User: The target is a DUF7572 domain-containing protein from Rhodococcus: MPTATRIGTDIGGYAGVAHHYRLSEPLDGHDLVVVFAVDMPGTQHDETVIVGAREDGSAHLMNRLPGSLVGWADHEKALALAGYNVVDAVPDEGTSVDV
The starting antibody Fv is: VH: QVQLVQSGAEVKKPGASVKVSCKASGYTFTDYGMHWVRQAPGQGLEWIGYIDKDGTTIYYNQKFKNRVTMTRDTSTSTAYMELSRLRSEDTAVYYCARLDLDAGDDEEGVDIWGQGTTLTVSS VL: DIQMTQSPSSLSASVGDRVTITCKASQSIQYPELSSYNWYQQKPGKAPKLLIYAASNLQSGVPSRFSGSGSGTDFTLTISPVQAEDFATYYCQQMVLGVSTFGAGTKLELK

Computed backbone of the complex, before any changes:
Amino acid sequence: MPTATRIGTDIGGYAGVAHHYRLSEPLDGHDLVVVFAVDMPGTQHDETVIVGAREDGSAHLMNRLPGSLVGWADHEKALALAGYNVVDAVPDEGTSVDV
Amino acid sequence: QVQLVQSGAEVKKPGASVKVSCKASGYTFTDYGMHWVRQAPGQGLEWIGYIDKDGTTIYYNQKFKNRVTMTRDTSTSTAYMELSRLRSEDTAVYYCARLDLDAGDDEEGVDIWGQGTTLTVSS
Amino acid sequence: DIQMTQSPSSLSASVGDRVTITCKASQSIQYPELSSYNWYQQKPGKAPKLLIYAASNLQSGVPSRFSGSGSGTDFTLTISPVQAEDFATYYCQQMVLGVSTFGAGTKLELK
Repeated sequence: MPTATRIGTDIGGYAGVAHHYRLSEPLDGHDLVVVFAVDMPGTQHDETVIVGAREDGSAHLMNRLPGSLVGWADHEKALALAGYNVVDAVPDEGTSVDV
Repeated sequence: QVQLVQSGAEVKKPGASVKVSCKASGYTFTDYGMHWVRQAPGQGLEWIGYIDKDGTTIYYNQKFKNRVTMTRDTSTSTAYMELSRLRSEDTAVYYCARLDLDAGDDEEGVDIWGQGTTLTVSS
Repeated sequence: DIQMTQSPSSLSASVGDRVTITCKASQSIQYPELSSYNWYQQKPGKAPKLLIYAASNLQSGVPSRFSGSGSGTDFTLTISPVQAEDFATYYCQQMVLGVSTFGAGTKLELK
């Protein structure tokens, strides 16, 4: 199963709690994504959205990628729907990992 | 050549429905979503809604949410917008458009507009 | 429920003038990575044509006399110098993940 490695936690510039991930296999041509939840203006529901991103966490194009869903944020659920298993970064890369 | 070709002009009575088609050519239809925009005579542009590239996410302007349905047919590369319970105020030109405008600095914006479909709603 | 207030509704200018059209969003940009502010030109009987996207990016094929600026809630389109072919109506637009709102338009009339 392809993996999504979290490389950034709660990054700025996005709605809600936005996480930045590196993918082991491209999703619609993107090796990097950001997953976030948003209460869309002019809609009646919350959404969990996956977008393509750059190394600095900035967005490429604001098109929803596969795995985006209606409902409150569940980053791992959205990535699982896209076909990815979420993994943490190795401990010596500056990301906390619970043992 | 990249283009969006819309169905022809429509004349309808109040209470009827209209379905406007928008056929894409010259690009991969399944890679991009579609916007619908209208313009009443002498008035400004009014956004109707957006349907994403696979049709799973659809946003409607709340003004139209209970009367508009947007669909797409990937086998014919055609998007559709249906407006029901027509009123005289729905008289307008209706456009489909592909708008890729939220790209970063290193990507080019894209605006592709259909030629417009004139709808007249009169008794 | 974002509203875009565009001003002025109309203005007259001579060829060679510098003109500025403003657009104000009812809410500040909360999510700079998710929002795009765009400007269009429309001539009678024609579909709109994109001039500026993402606040300040000039669309390919658009003359450099058009420029856009702004942030937060306040955005401007500047035309300098105005040419005879710039006589048209101009619209601002805010787009957030495909959800869009247009300003009411500004008609630029040749004096």
Where does it sit?

Reply: Every structure and binding change here is computed rather than measured. Numbering is sequential along each chain. Light-chain CDR-L1 lies along the target's Gly13–Ala15 loop, while CDR-L3 meets hydrophobic target residues Phe36 and Met40. In CDR-H2, heavy-chain Tyr59 hydrogen-bonds to target Glu47 and Arg64, and CDR-H3 rests on target Leu61 and Met62. Each step modifies the best design so far, the template.

User: Does heavy-chain T57S/D106N with light-chain Y31R improve binding?

Reply: No, predicted binding worsens. In the template, light-chain Tyr31 lies against target Tyr14 and Ala15, while heavy-chain Thr57 and Asp106 make little contact. Arginine may suit that nonpolar patch poorly, but the variant's placement is too uncertain to tell.

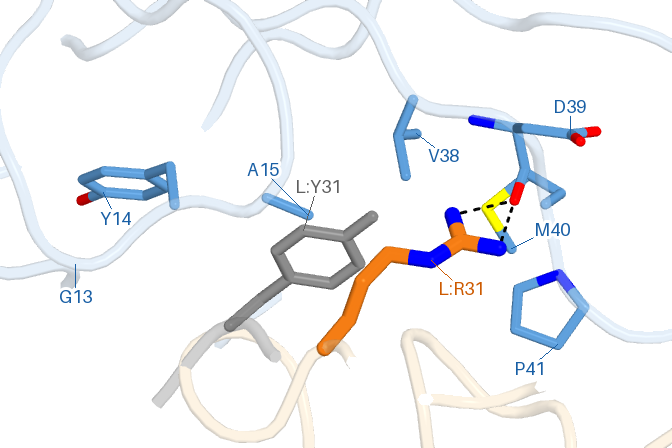
Light-chain Y31R, old side chain gray and new orange, near target Tyr14 and Ala15 in blue. These views use one predicted model apiece and draw its polar contacts as dashes; some don't hold up in repeat predictions, and the text doesn't count them.

User: How would heavy-chain T57V with light-chain E33Y change engagement?

Reply: It strengthens predicted engagement and becomes the template. Heavy-chain Val57 packs against target Arg64, which threonine only grazes. Light-chain Tyr33 gives up glutamate's hydrogen bond to the target Ala59 backbone, but keeps target Gly13, Tyr14 and Ser58 and adds Gly57. A flat ring plausibly suits these glycine-rich loops, though either substitution could be responsible.

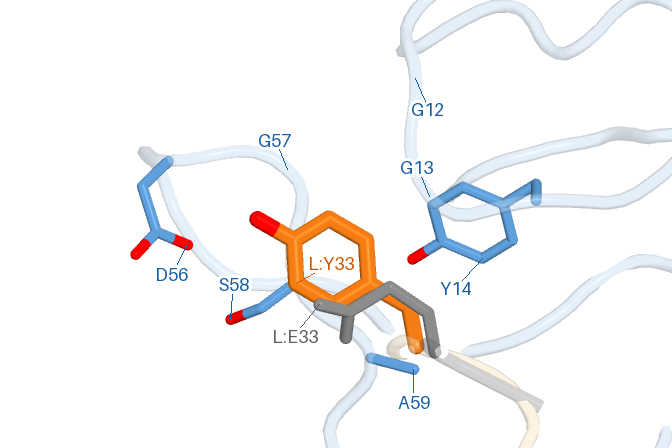
Light-chain E33Y near target Gly13, Tyr14, Gly57 and Ser58.

User: Would heavy-chain L101Q/D105P with light-chain Y33I/S36P disrupt binding?

Reply: Yes, modelled binding weakens. The pose shifts, and light-chain Ile33 loses tyrosine's backbone hydrogen bond to target Gly13. Light-chain positions 31, 33 and 34 all leave target Tyr14, which apparently outweighs a new backbone bond from heavy-chain Gln101 to target Asn63.

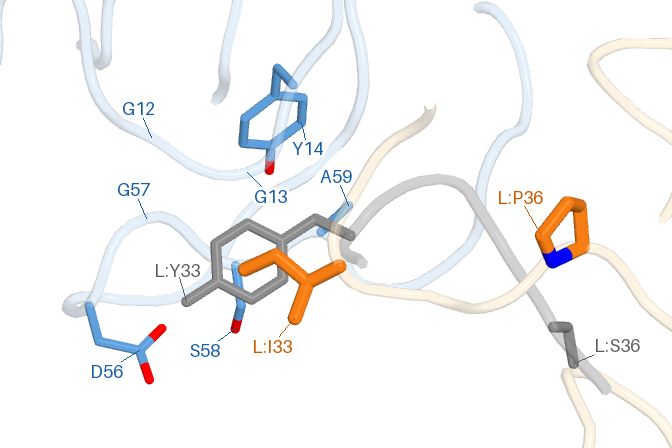
Light-chain Y33I/S36P with target Gly13, Tyr14 and Ser58.

User: Would heavy-chain G104I with light-chain Y31T/Y33S strengthen the grip?

Reply: No, the predicted grip is far weaker. Both light-chain rings that meet target Tyr14 become small polar groups, and heavy-chain position 104 gains bulk near target Arg54. Lost packing is a plausible cause, but no reliable pose emerges.

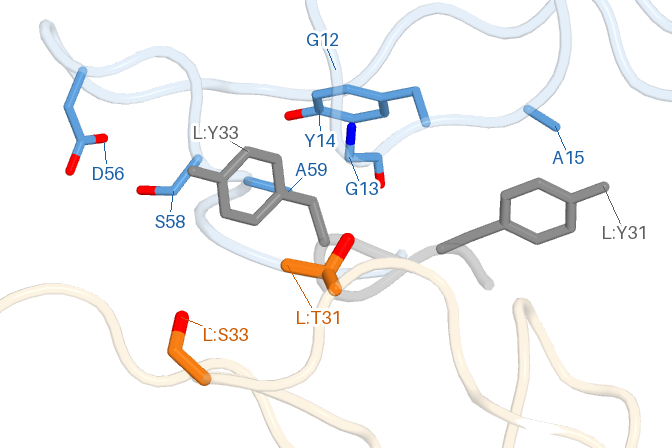
Light-chain Y31T/Y33S, laid onto the template's pose, near target Gly13, Tyr14 and Ala15.

User: Gain, loss or no change from heavy-chain V57T/G104D with light-chain Y33E?

Reply: A predicted loss. Heavy-chain Asp104 gains a salt bridge to target Arg54 and a hydrogen bond to His60. However, the two reversions surrender packing against target Arg64 and Gly57, which seems to matter more.

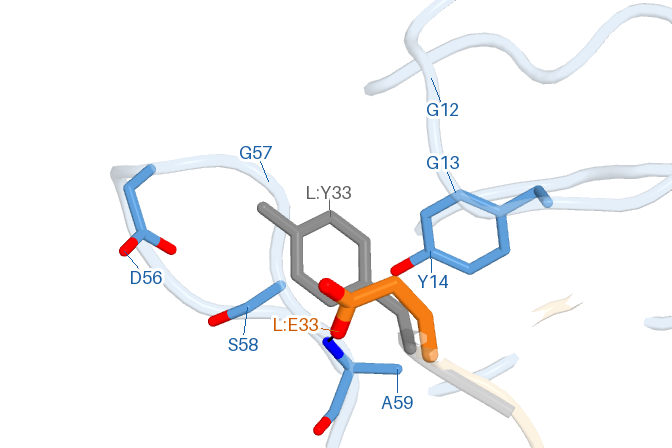
Light-chain Y33E near target Gly13, Gly57 and Ala59.

User: If we introduce heavy-chain G104D with light-chain Q30L/P32E/Y33L, should we expect improvement?

Reply: No, expect a decline. Light-chain Pro32 and Tyr33 both rest on target Gly13 in the template, so replacing them may loosen that fit. The new contacts cannot be modelled dependably.

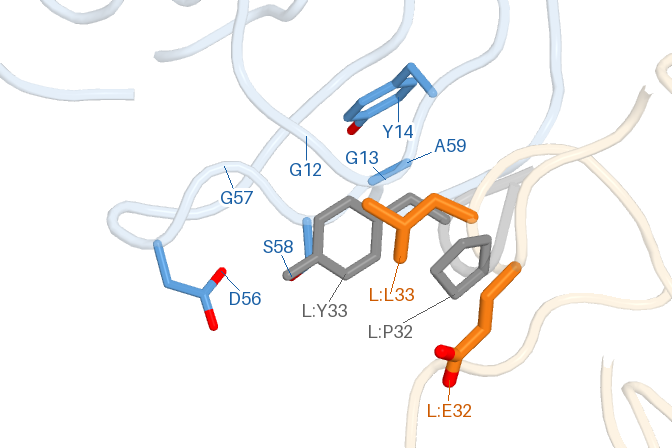
Light-chain P32E/Y33L with target Gly13, Tyr14 and Ser58.

User: Does heavy-chain D106W with light-chain L34Y/L97S improve binding?

Reply: No, predicted binding is much worse. Heavy-chain Asp106 provides the template's salt bridge to target Arg54, which tryptophan cannot make. Both light-chain leucines touch target Phe36, where tyrosine may crowd and serine may leave a gap. Without a trustworthy pose, these remain possibilities.

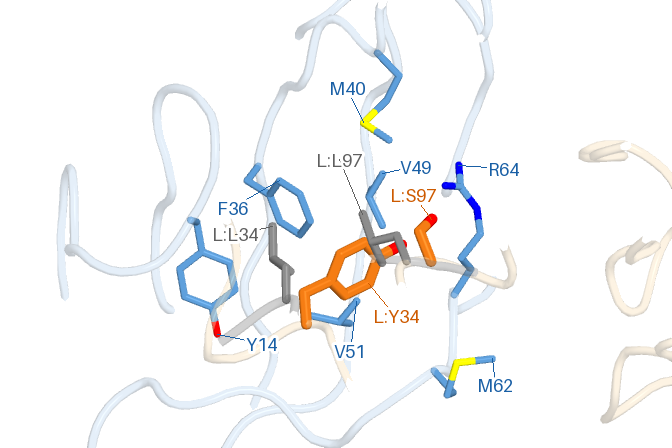
Light-chain L34Y/L97S with target Tyr14, Phe36, Met40 and Met62.

User: How would heavy-chain A103E with light-chain Q30K/P32K/L97F change engagement?

Reply: Modelled engagement strengthens, and all four substitutions carry forward. Light-chain Leu97 touches target Phe36, Met40 and Met62; phenylalanine trades Met40 for Val49, Val51 and Arg64, plausibly filling this largely hydrophobic surface better. Light-chain Lys32 forms a backbone hydrogen bond with target Gly13, where proline only packs. The other two new residues make glancing contacts, and no single contribution is isolated.

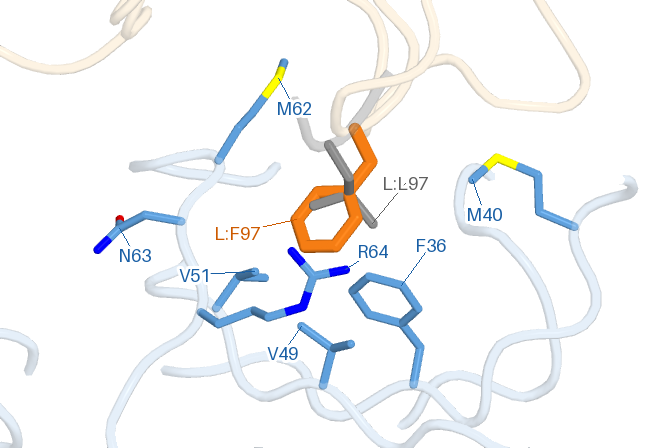
Light-chain L97F among target Phe36, Val49, Val51 and Met62.

User: Would heavy-chain G55S/I58T/G104D disrupt binding?

Reply: No, it enhances predicted binding and becomes the template. Heavy-chain Thr58 hydrogen-bonds to target Gln44, whereas isoleucine merely brushes Gly42. Heavy-chain Asp104 settles against target Leu61, while heavy-chain Ser55 makes no lasting contact. G104D also appears in two losing variants, so its own value is unclear.

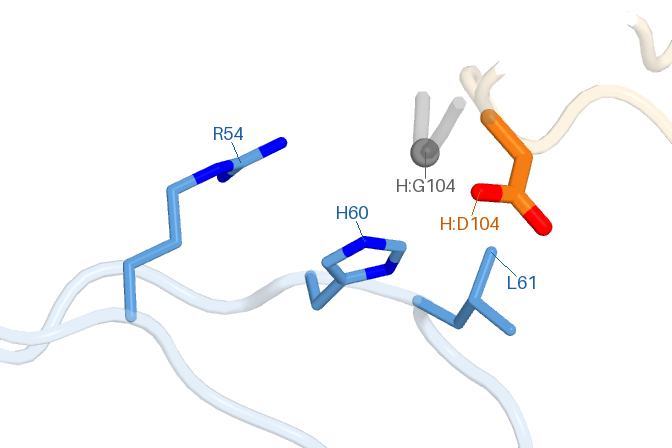
Heavy-chain G104D near target Arg54, His60 and Leu61.

User: Would heavy-chain E103P with light-chain K32A/Y33H strengthen the grip?

Reply: No, the computed grip weakens sharply. Light-chain Ala32 loses the backbone bond to target Gly13, and light-chain His33 misses target Gly57. Heavy-chain Pro103 hardly meets the target but may reshape CDR-H3, as neighbouring Asp104 leaves target Leu61. Heavy-chain Tyr60 also loses its backbone bond to target Gly42.

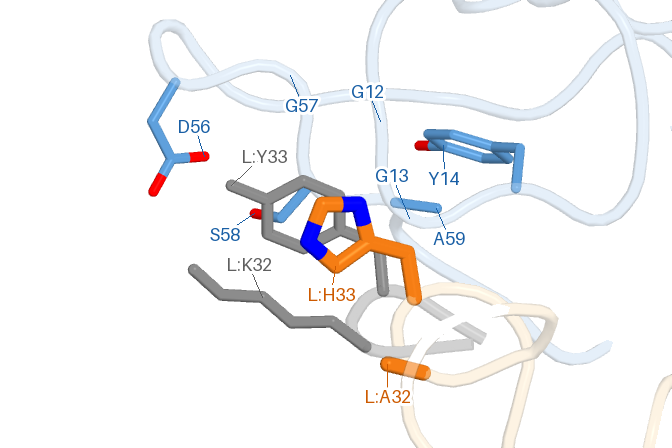
Light-chain K32A/Y33H near target Gly13, Tyr14 and Gly57.

User: Gain, loss or no change from light-chain L34P/F97Y?

Reply: A large predicted loss. Light-chain Leu34 and Phe97 both cover target Phe36 in the template. Proline may distort CDR-L1, and tyrosine may bury a hydroxyl among nonpolar groups, but the variant has no dependable pose to check.

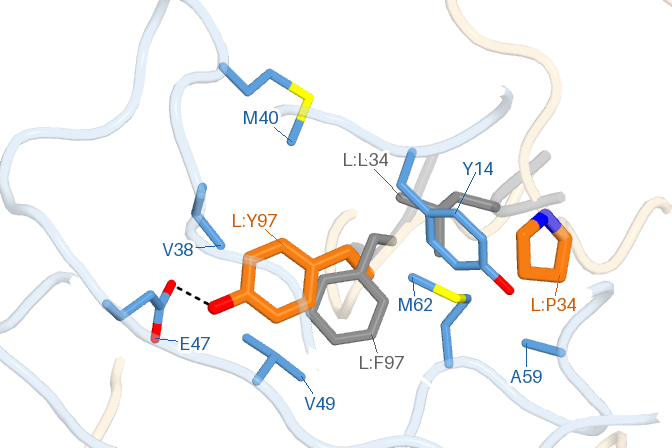
Light-chain L34P/F97Y with target Tyr14, Met40, Val49 and Met62.

User: Should we expect improvement from heavy-chain T56D/E107G with light-chain I29E?

Reply: Yes, improvement is expected, and this becomes the template. None of the new residues makes substantial target contact, so the effect seems indirect. Heavy-chain Asp52 gains a salt bridge to target Arg64, and heavy-chain Lys53 a hydrogen bond to target Asn63. Meanwhile, heavy-chain Val57 and Asp104 release target Arg64 and Leu61, respectively.

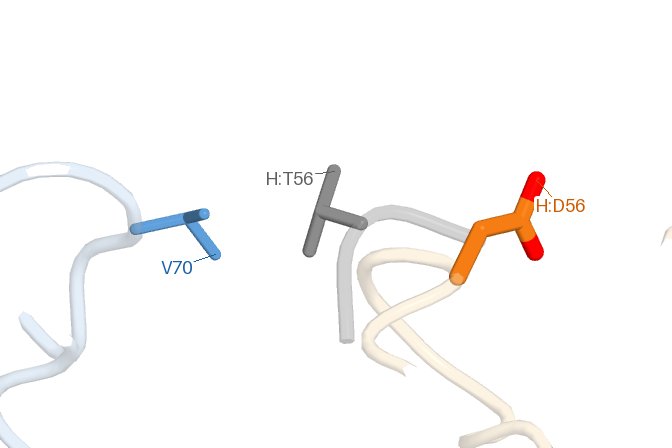
Heavy-chain T56D with target Val70.

User: Does heavy-chain V57K/L101H/E108T with light-chain K30Y improve binding?

Reply: No, predicted binding falls steeply. Heavy-chain Lys57 keeps valine's contacts with target Glu47 and Val70, adding a salt bridge to Glu47 and a hydrogen bond to His45. Heavy-chain position 101 moves from target Asn63 to Met62. However, heavy-chain Tyr59 and Tyr60 let go of target Gly42, which may cost more than the new bonds return.

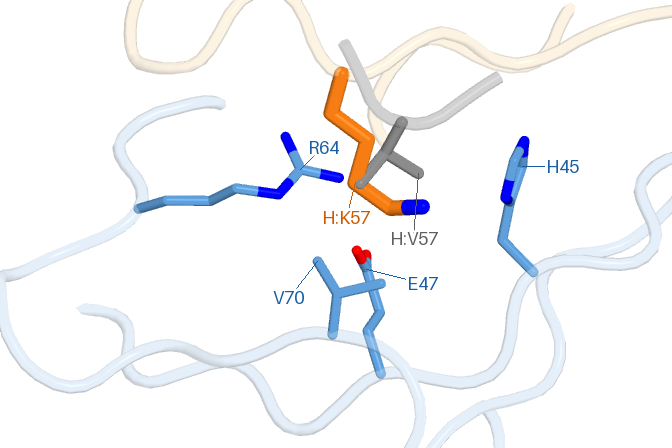
Heavy-chain V57K near target His45, Glu47 and Val70.

User: How would heavy-chain L101Q/E108V with light-chain Y33S change engagement?

Reply: It greatly weakens modelled engagement. Light-chain Ser33 keeps the backbone bond to target Gly13 but loses tyrosine's contacts with Gly12, Gly57 and Ser58, suggesting that the ring itself matters. Heavy-chain Gln101 swaps packing against target Asn63 for bonds to the Leu61 and Met62 backbone, while heavy-chain position 108 stays on target Met62.

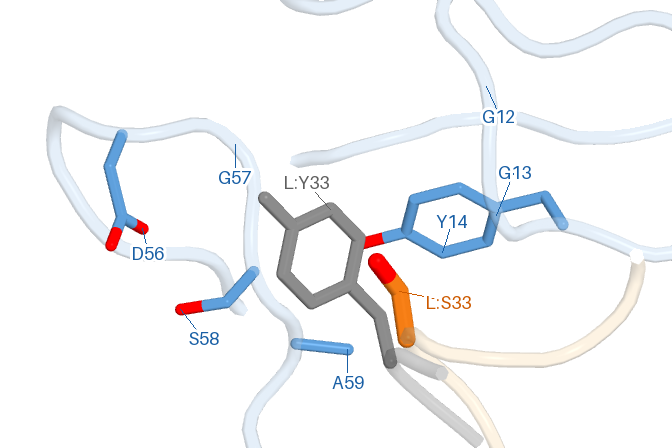
Light-chain Y33S near target Gly12, Gly13, Gly57 and Ser58.

User: Would light-chain K32P/Y33E/F97L disrupt binding?

Reply: Yes, severe disruption is predicted. Light-chain Pro32, lacking an amide hydrogen, loses the backbone bond to target Gly13, and light-chain Glu33 holds only that glycine. Light-chain Leu97 gains a backbone bond to target Arg64 but leaves Phe36. Together, these reversions support the value of the three replaced residues as a group.

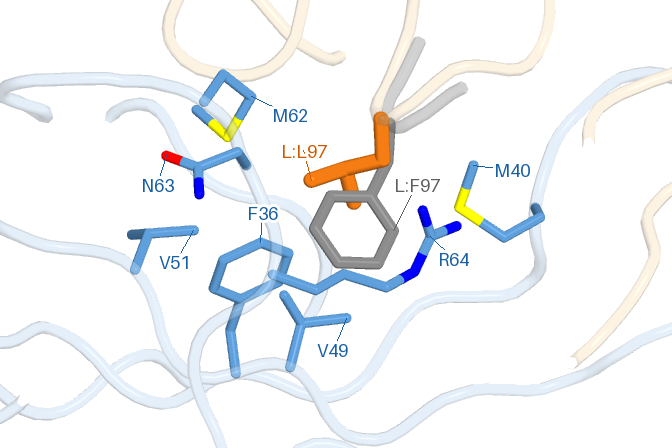
Light-chain F97L, with the template laid onto the new pose, near target Phe36, Met62 and Arg64.

User: Which design comes out best?

Reply: The template from step twelve, predicted to bind far better than the start, with a confidently modelled interface. It carries heavy-chain G55S/T56D/T57V/I58T/A103E/G104D/E107G and light-chain I29E/Q30K/P32K/E33Y/L97F.

Its sequence is: VH: QVQLVQSGAEVKKPGASVKVSCKASGYTFTDYGMHWVRQAPGQGLEWIGYIDKDSDVTYYNQKFKNRVTMTRDTSTSTAYMELSRLRSEDTAVYYCARLDLDEDDDGEGVDIWGQGTTLTVSS VL: DIQMTQSPSSLSASVGDRVTITCKASQSEKYKYLSSYNWYQQKPGKAPKLLIYAASNLQSGVPSRFSGSGSGTDFTLTISPVQAEDFATYYCQQMVFGVSTFGAGTKLELK

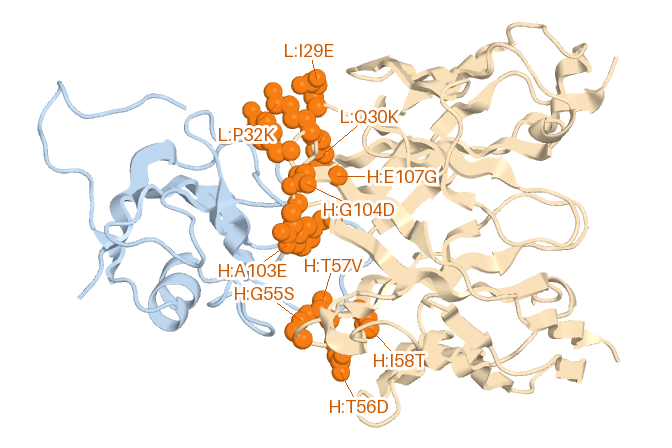
The final complex, target pale blue and binder pale orange, with side chains that differ from the start as orange spheres.

User: What does this target want from a binder?

Reply: On the light chain, the predictions favor tyrosine at 33, spanning the target's Gly13 and Gly57 loops, and a residue at 32, here lysine, whose backbone bonds to target Gly13. They also favor light-chain Tyr31, Leu34, Phe97 and Val99 covering the hydrophobic surface around target Phe36, Met40 and Met62.

On the heavy chain, they favor more polar pairing: acidic Asp52 and Asp106 opposite target Arg64 and Arg54, Tyr59 bonding to target Glu47 and Arg64, and the Tyr60 backbone paired with target Gly42.

Since the substitutions come in groups, individual preferences are inferences. Still, the predictions argue against shrinking the light-chain aromatics, putting polar groups at light-chain 97, replacing light-chain Leu34, or adding salt bridges at the expense of existing packing and backbone bonds.